# Antibody Fv substitutions against a bacterial SRPBCC domain-containing protein

The target is a bacterial SRPBCC domain-containing protein: MFAAIATPKGLDAWWTMHSSGAAQTDAVWQLGFGPEYNWHATITICEPNRAIEWTLTDAMEDWLQTRVGFRLAEAEGVTTVEFYHRGWAEPSKHFCISSYCWATYLRLLKRYVERGEVVSYTARDEA

Starting Fv, numbered sequentially along each chain: VH: EVQLVQSGAEVKKPGASVKVSCKASGYTFTNYYIHWVRQAPGQGLEWMGRILKSSSRTNYAQKFQGRVTMTRDTSISTAYMELSRLRSDDTAVYYCARGNLQYWGQGTLVTVSS VL: QSVLTQPPSVSEAPRQRVTISCSGSSSNIGAFSVHWYQQLPGKAPKLLIYYNDQRAAGVSDRFSGSKSGTSASLAISGLQSEDEADYYCAAQDYKTYSIVFGGGTKLTVL

Folding the sequences together gives this model.
Amino acid sequence: MFAAIATPKGLDAWWTMHSSGAAQTDAVWQLGFGPEYNWHATITICEPNRAIEWTLTDAMEDWLQTRVGFRLAEAEGVTTVEFYHRGWAEPSKHFCISSYCWATYLRLLKRYVERGEVVSYTARDEA
Amino acid sequence: EVQLVQSGAEVKKPGASVKVSCKASGYTFTNYYIHWVRQAPGQGLEWMGRILKSSSRTNYAQKFQGRVTMTRDTSISTAYMELSRLRSDDTAVYYCARGNLQYWGQGTLVTVSS
Amino acid sequence: QSVLTQPPSVSEAPRQRVTISCSGSSSNIGAFSVHWYQQLPGKAPKLLIYYNDQRAAGVSDRFSGSKSGTSASLAISGLQSEDEADYYCAAQDYKTYSIVFGGGTKLTVL
């Protein structure tokens, strides 16, 4: 699970088209979503196998300075994954659309981790 | 389909200013950066800066800081680049480009001569 | 002087293969992906390759890109006369908050 959310290879399997960076506090990341979207983030929390958080430093305007993060908890062979996207200035229309898109991508994360399924980037937006 | 259409060629004297426009068509692009890149005759590409939404979301190359102003009018899907205190080595083709330089305008020749 | 270093020119015979190198630093190519642009004479630049090795829509599979460390390479196989152009590499740079270009490489098909 942690590799799927904290490595470029992992993120590229369910979320980003292309990414780069290391899972280390203060590391600079590239988060790419096609040829027009080449965003940057900084790791603000990294606890190996337990938590990771990016702060968006270059993104679309309403994502700037927001935080995207995961927390993992394991009990009795089950890993609980908590996801958040915090720090929005206001509950905009794009906030609502992003929340819907996150639900779609988080289902792809589950398929990747549990079954090894990788949906091609261009097919990921199919609802 | 995305198209970027720029204003026509301009001839300016040293010390003047020029304002080049770049109109986007196809879809609304308020959440895309518009970049400006110039190319002097026989020279390579030079990034000048970018704007995301309003002038409050600009990044300028250090070389142009203090001489360049990038603005945007989202109501008419148009971006502008204004370069002041022109000198002869500002003679170039000025391009606008959308996103991470995927879609380019046709270019605007600005000639600075006395 | 361009921030990224490219050879000023390369040449090769038709149907052959050529590579164009691009060298940068840890704050640009070392951290972020490389993109490649083709500029035909008198035309605006056109995106060829993004994210190091992804071809833009409509770009022939004769074009390929790669990156290693702080260096990148564009390869063109099966050279054709319409490939004569200037080629530029580009990357974002996190120290200057800018896009940096190579100086460009003029490709001649002999």

All complexes here are modeled, and the binding outcomes drawn from them are predictions, not measurements.

Mutant 1. Heavy-chain R98Y + light-chain Y51M. In the starting design, heavy-chain Arg98 forms a salt bridge with target Glu36. Light-chain Tyr51 lies against target Met17, His18, Gly32 and Gly34 and hydrogen-bonds to the backbone of Phe33, Gly34 and Tyr37. The pair is expected to hurt severely, so the starting design remains the current lead. The mutant cannot be placed reliably on the target. Methionine's inability to replace the tyrosine's hydrogen bonds may contribute.

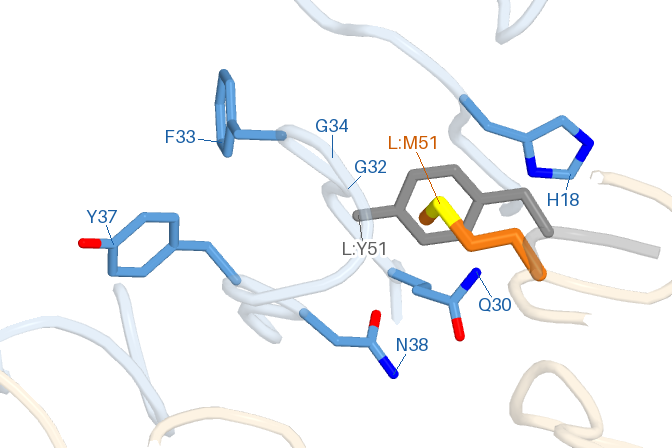
Light-chain Y51M, with the old side chain gray, the new one orange, and target residues including His18, Phe33, Gly34 and Tyr37 blue. Each close-up shows one of several predicted models, with close polar atoms joined by dashes; the text follows the consensus of the predictions, so the two can differ.

Mutant 2. Heavy-chain R98W+Q102V replaces the arginine paired with target Glu36 and a glutamine resting on target Pro35 and Glu36. This is expected to help, and the mutant becomes the current lead. Val102 keeps the glutamine's contacts, Trp98 has no consistent partner, and heavy-chain Asn100 gains a hydrogen bond to the backbone of target Pro35. The salt bridge appears dispensable, and valine may suit the nonpolar proline ring, but either substitution could be responsible.

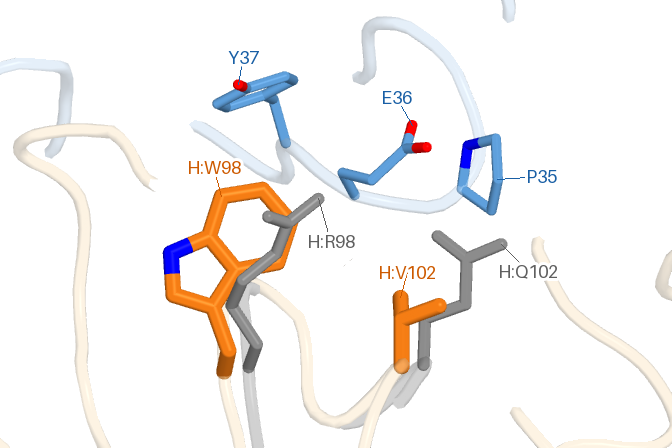
Heavy-chain R98W+Q102V with target Pro35, Glu36 and Tyr37.

Mutant 3. Heavy-chain Y33K + light-chain Y51H. Heavy-chain Tyr33 touches and hydrogen-bonds to target Asp58, while light-chain Tyr51 bonds to the target backbone at Phe33, Gly34 and Tyr37. The combination is expected to hurt and is dropped. Lys33 forms a salt bridge with Asp58. His51 preserves the tyrosine's packing but bonds only to Gly34, so the shorter side chain probably loses more than any gain from the charge pair.

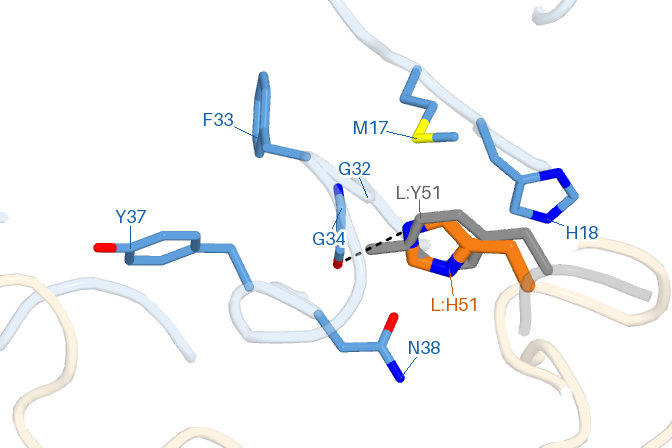
Light-chain Y51H among target Met17, His18, Phe33, Gly34 and Tyr37.

Mutant 4. Heavy-chain Y32W + light-chain Y50D. Heavy-chain Tyr32 sits against target Tyr37 and Trp39 and bonds to the backbone of Asn38. Light-chain Tyr50, a framework residue, covers target Met17 and Pro35. These substitutions are expected to hurt greatly and are not kept. No dependable complex emerges. A charge beside methionine and proline is plausibly unfavorable, though the tryptophan's bulk could also matter.

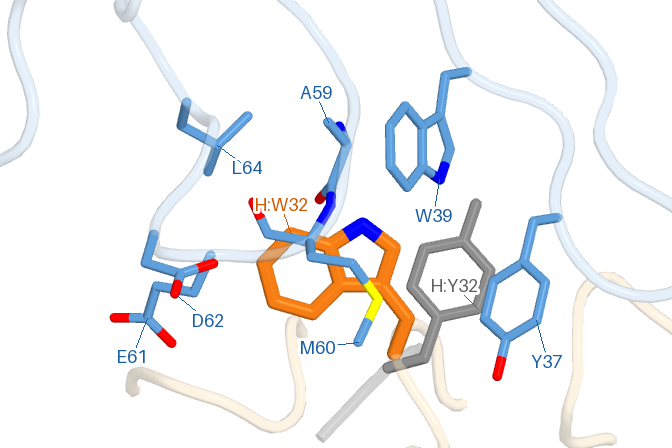
Heavy-chain Y32W, overlaid on the earlier design's pose, with target Tyr37, Trp39 and Met60.

Mutant 5. Heavy-chain N100G + light-chain Y50S. Asn100, in CDR-H3, contacts target Glu36 and bonds to the backbone of Pro35, while Tyr50 meets target Met17 and Pro35. Changing both is expected to hurt badly, and the current lead stands. The modeled arrangement is too uncertain to assign contacts. Both replacements are smaller, which may leave target Pro35 poorly supported by either chain.

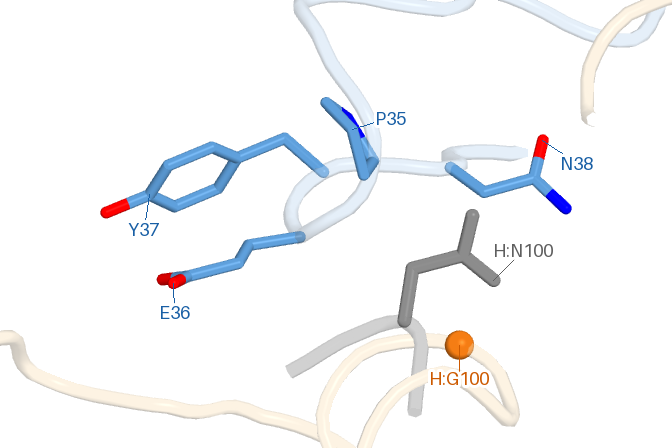
Heavy-chain N100G beside target Pro35, Glu36, Tyr37 and Asn38.

Mutant 6. Light-chain Y51D+N52P alters neighbors in CDR-L2. Tyr51 packs and hydrogen-bonds around target Gly34, whereas Asn52 only grazes target His18. The mutant is set aside because the pair is expected to hurt severely. Its position on the target is unresolved. Aspartate lacks tyrosine's ring and hydrogen-bond donor, and proline may distort the loop.

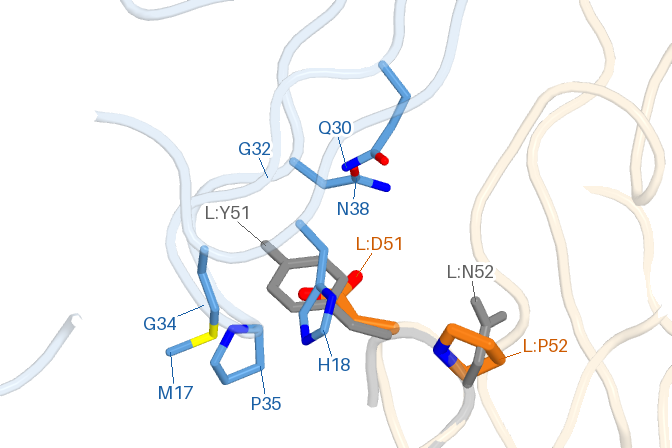
Light-chain Y51D+N52P near target Met17, His18, Gly32 and Gly34.

Mutant 7. Heavy-chain Y32R + light-chain Q54N. Heavy-chain Tyr32 contacts target Tyr37, Trp39 and the Asn38 backbone, and light-chain Gln54 just reaches target Met17. Together the changes are expected to hurt, leaving the current lead in place. Arg32 hydrogen-bonds to Tyr37 but loses the tyrosine's packing and backbone bond, while Asn54 still brushes Met17. The contacts therefore suggest the arginine as the likelier cause.

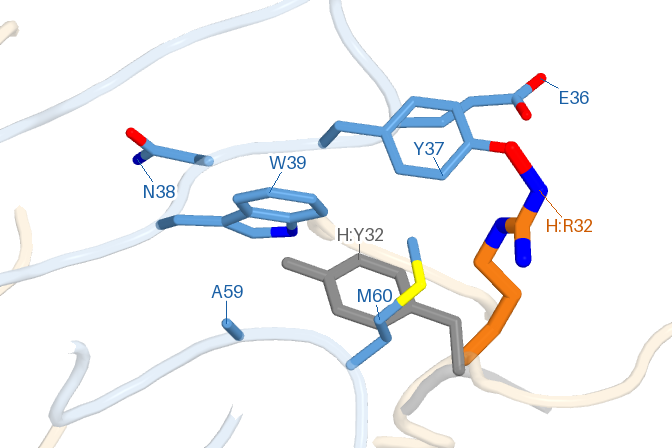
Heavy-chain Y32R with target Tyr37, Asn38 and Trp39.

Mutant 8. Heavy-chain R57N + light-chain F32L. Arg57, in CDR-H2, skims target Leu64, and light-chain Phe32 lies across target Val28, Gln30 and His40. The pair is expected to help and is carried into the current lead. Asn57 touches and hydrogen-bonds to target Glu61, which also gains a bond from the heavy-chain Lys53 backbone. Leu32 keeps Gln30 and His40 but loses Val28. Engaging Glu61 may outweigh that loss, although hydrogen bonds also shift elsewhere in both chains.

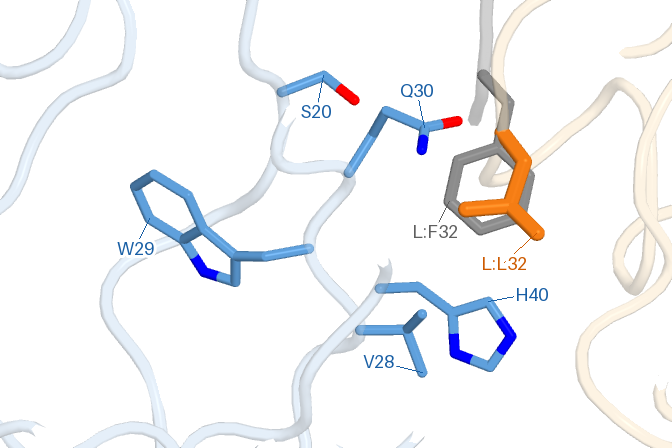
Light-chain F32L facing target Val28, Gln30 and His40.

Mutant 9. Heavy-chain F29L+Y32T falls in CDR-H1. Phe29 has no lasting target contact, while Tyr32 now touches target Tyr37, Trp39 and Met60 and bonds to the Asn38 backbone. Little difference is expected, so the current lead stays. Leu29 and Thr32 both settle against target Glu36 and Tyr37, which heavy-chain Trp98 touches in the current lead but not here. Heavy-chain Tyr103 gains a hydrogen bond to Glu36. The new contacts seem to balance those lost.

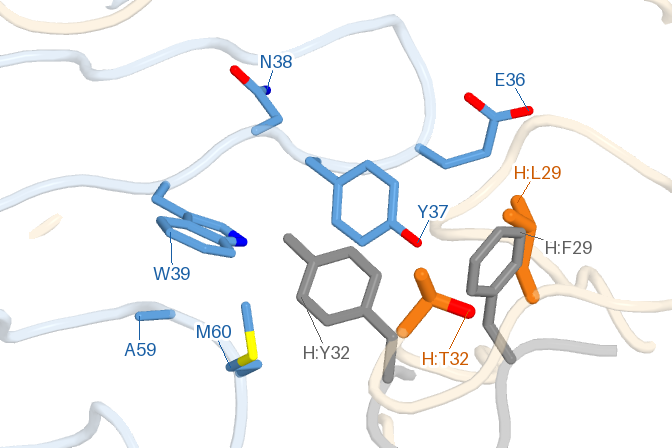
Heavy-chain F29L+Y32T with target Glu36, Tyr37, Trp39 and Met60.

Mutant 10. Heavy-chain Y32F+N100S removes the hydroxyl from the tyrosine bonded to target Asn38. It also replaces an asparagine that touches Asn38 and shares a backbone-to-backbone bond with target Glu36. This is expected neither to help nor to hurt and is not adopted. Heavy-chain Phe32 rests on Glu36 and Tyr37 of the target, and Ser100 bonds to the Glu36 backbone while still touching Asn38. A new bond from heavy-chain Tyr103 to Glu36 may partly offset the missing hydroxyl.

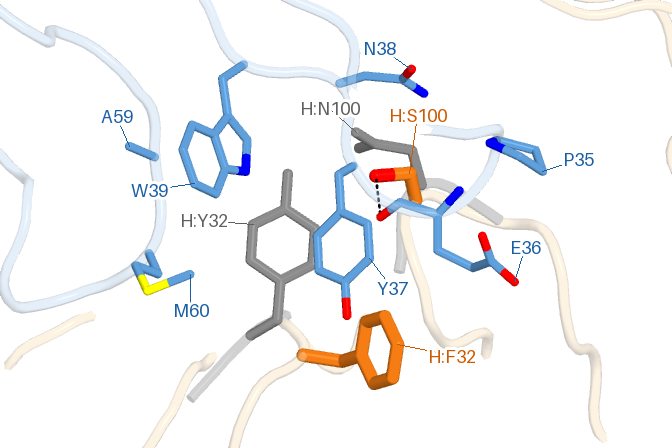
Heavy-chain Y32F+N100S beside target Glu36, Tyr37, Asn38 and Trp39.

Mutant 11. Light-chain L32F+Y94V. Leu32 contacts target Gln30 and His40, and Tyr94, in CDR-L3, contacts target Val28 and His40. These substitutions are expected to help, making this mutant the current lead. The restored Phe32 reaches Val28 again, Val94 only grazes it, and the light-chain Ala31 backbone recovers a bond to target Ser20. Phenylalanine may cover this strand surface more fully than leucine, but its effect cannot be separated from the valine's.

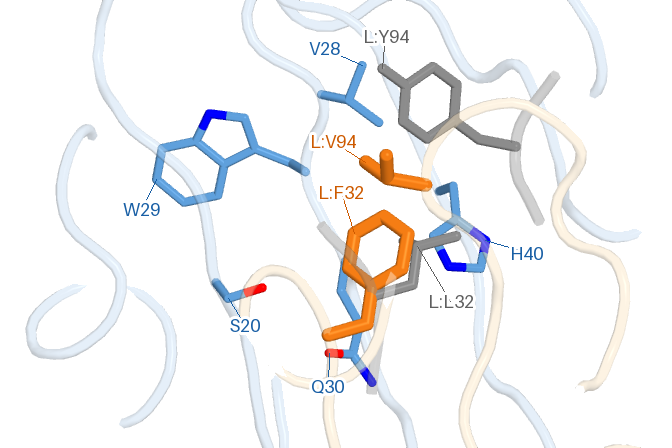
Light-chain L32F+Y94V with target Ser20, Val28, Gln30 and His40.

Mutant 12. Heavy-chain T28V+S56I. Thr28 makes marginal contact with target Tyr37, and Ser56 has no regular partner on the target. No appreciable change is expected, and the current lead is retained. Neither new side chain engages the target consistently, so the added nonpolar surface probably has nothing to lie against.

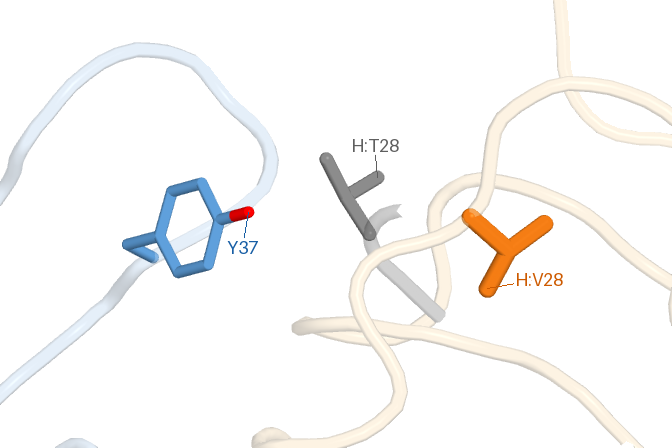
Heavy-chain T28V near target Tyr37.

Mutant 13. Heavy-chain Y33H+V102I. Tyr33 hydrogen-bonds to target Asp58, and Val102 sits on target Pro35 and Glu36. Expected to hurt, the pair is discarded. Ile102 keeps the valine's contacts, but His33 scarcely reaches target Asp58 and Ala59. Neighboring heavy-chain Tyr32 also loses its hold on target Asn38 and Trp39. Histidine may be too short to maintain the Asp58 bond, though a cost from isoleucine is not excluded.

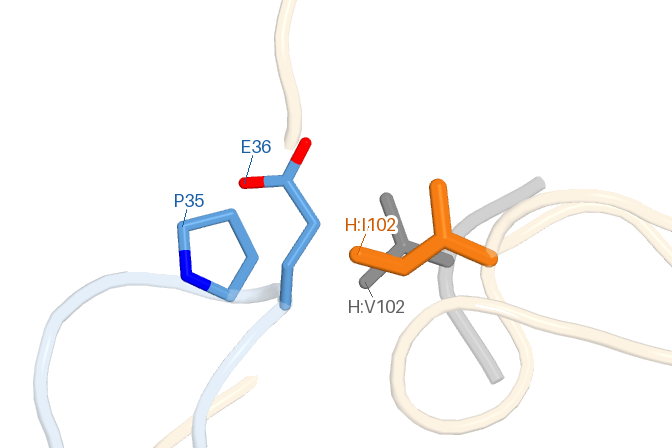
Heavy-chain V102I with target Pro35 and Glu36.

Mutant 14. Heavy-chain W98R + light-chain Y97P. Trp98 lies against target Glu36 and Tyr37, while Tyr97 spans target Val28, His40 and Asp58 and hydrogen-bonds to Thr57. The current lead holds, as the changes are expected to hurt. Arg98 regains its salt bridge with Glu36, Pro97 makes no stable contact, and heavy-chain Tyr32 and Asn100 lose bonds to the target backbone. The charge pair apparently cannot make up for removing both aromatic side chains.

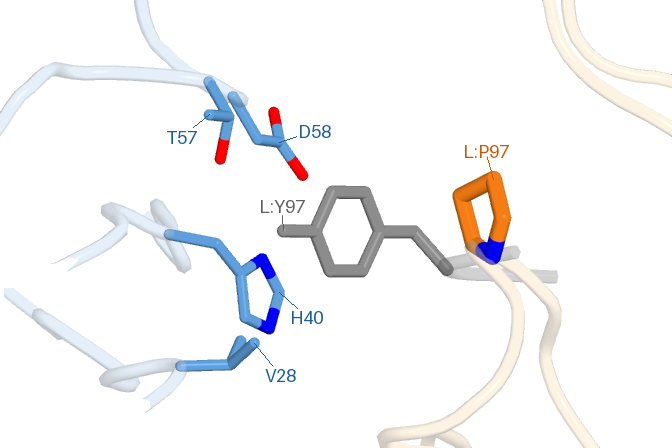
Light-chain Y97P with target Val28, His40, Thr57 and Asp58.

Mutant 15. Heavy-chain L52M + light-chain Y50N. Leu52 leans on target Glu61 and Leu64, and Tyr50 on target Met17 and Pro35. This combination is expected to hurt greatly and goes no further. The model yields no trustworthy contacts. As in mutants 4 and 5, a small polar residue replaces light-chain Tyr50, making the lost ring the likeliest cause.

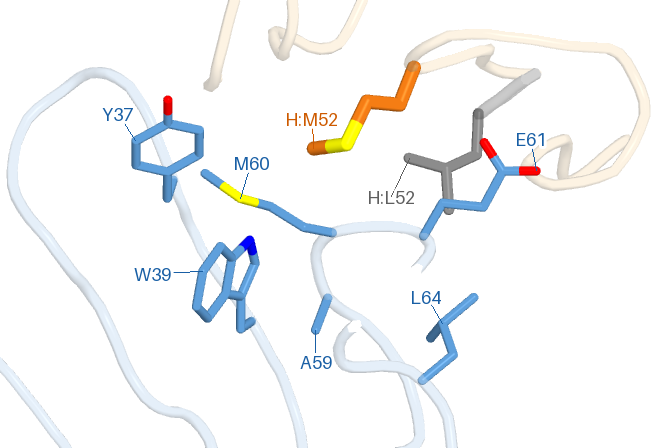
Heavy-chain L52M near target Met60, Glu61 and Leu64.

Mutant 16. Light-chain F32H+Y51N. Phe32 covers target Val28, Gln30 and His40, and Tyr51 holds target Met17, His18 and the backbone around Gly34. Replacing them is expected to hurt severely, so the current lead is unchanged. His32 makes only glancing contacts. Asn51 touches His18 and bonds to Gln30 but makes none of the tyrosine's bonds to the target backbone. Both patches probably suffer from the smaller, more polar side chains.

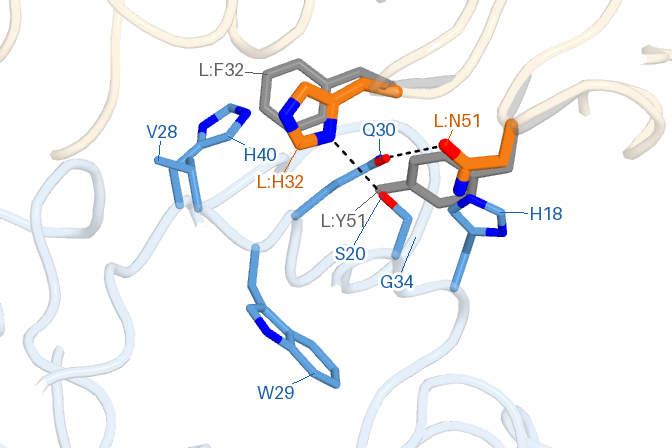
Light-chain F32H+Y51N among target His18, Val28, Gln30, Gly34 and His40.

The best design overall is mutant 11, which carries heavy-chain R57N+R98W+Q102V and light-chain Y94V. Relative to the start, these substitutions together are expected to help greatly.

Final Fv: VH: EVQLVQSGAEVKKPGASVKVSCKASGYTFTNYYIHWVRQAPGQGLEWMGRILKSSSNTNYAQKFQGRVTMTRDTSISTAYMELSRLRSDDTAVYYCAWGNLVYWGQGTLVTVSS VL: QSVLTQPPSVSEAPRQRVTISCSGSSSNIGAFSVHWYQQLPGKAPKLLIYYNDQRAAGVSDRFSGSKSGTSASLAISGLQSEDEADYYCAAQDVKTYSIVFGGGTKLTVL

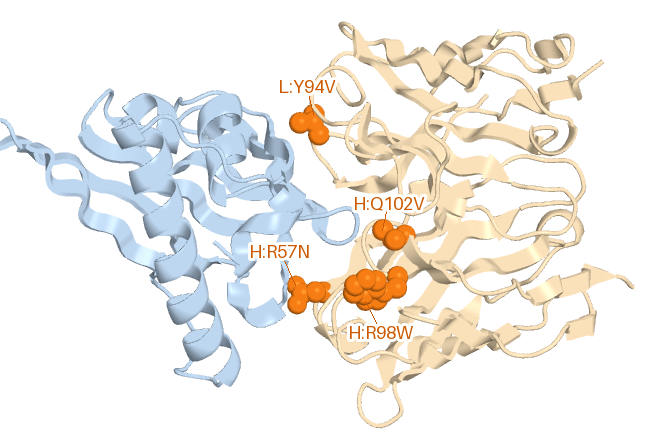
The whole final complex, with the target pale blue, the binder pale orange and the side chains that differ from the start as orange spheres.

On the light chain, the predictions favor aromatic side chains. Tyr50 covers target Met17 and Pro35, and Tyr51 combines ring packing with hydrogen bonds to the target backbone around Gly34. Every mutant that replaces either fares worse, although each also carries a second substitution. Light-chain Phe32 and Tyr97 cover target Val28 and His40, where valine suffices at light-chain position 94. The polar light-chain Ser33 and Gln92, never varied, supply hydrogen bonds to target Gln30, Asn38 and His40.

On the heavy chain, the predictions favor treating the target's acidic residues individually. Target Asp58 takes a hydrogen bond from Tyr33 and a salt bridge from Arg50. Target Glu61 takes the neutral donor Asn57, with Leu52 alongside. The target stretch from Pro35 to Tyr37 is suited by packing from Trp98 and Val102 and a backbone bond from Asn100, with no need for a salt bridge to Glu36. Heavy-chain position 32 works as tyrosine and, with accompanying changes, tolerates phenylalanine or threonine.

The predictions argue most strongly against replacing light-chain Tyr50 or Tyr51 with smaller or charged residues. They also disfavor trading aromatic contacts for salt bridges, and they show no gain from nonpolar side chains that do not reach the target.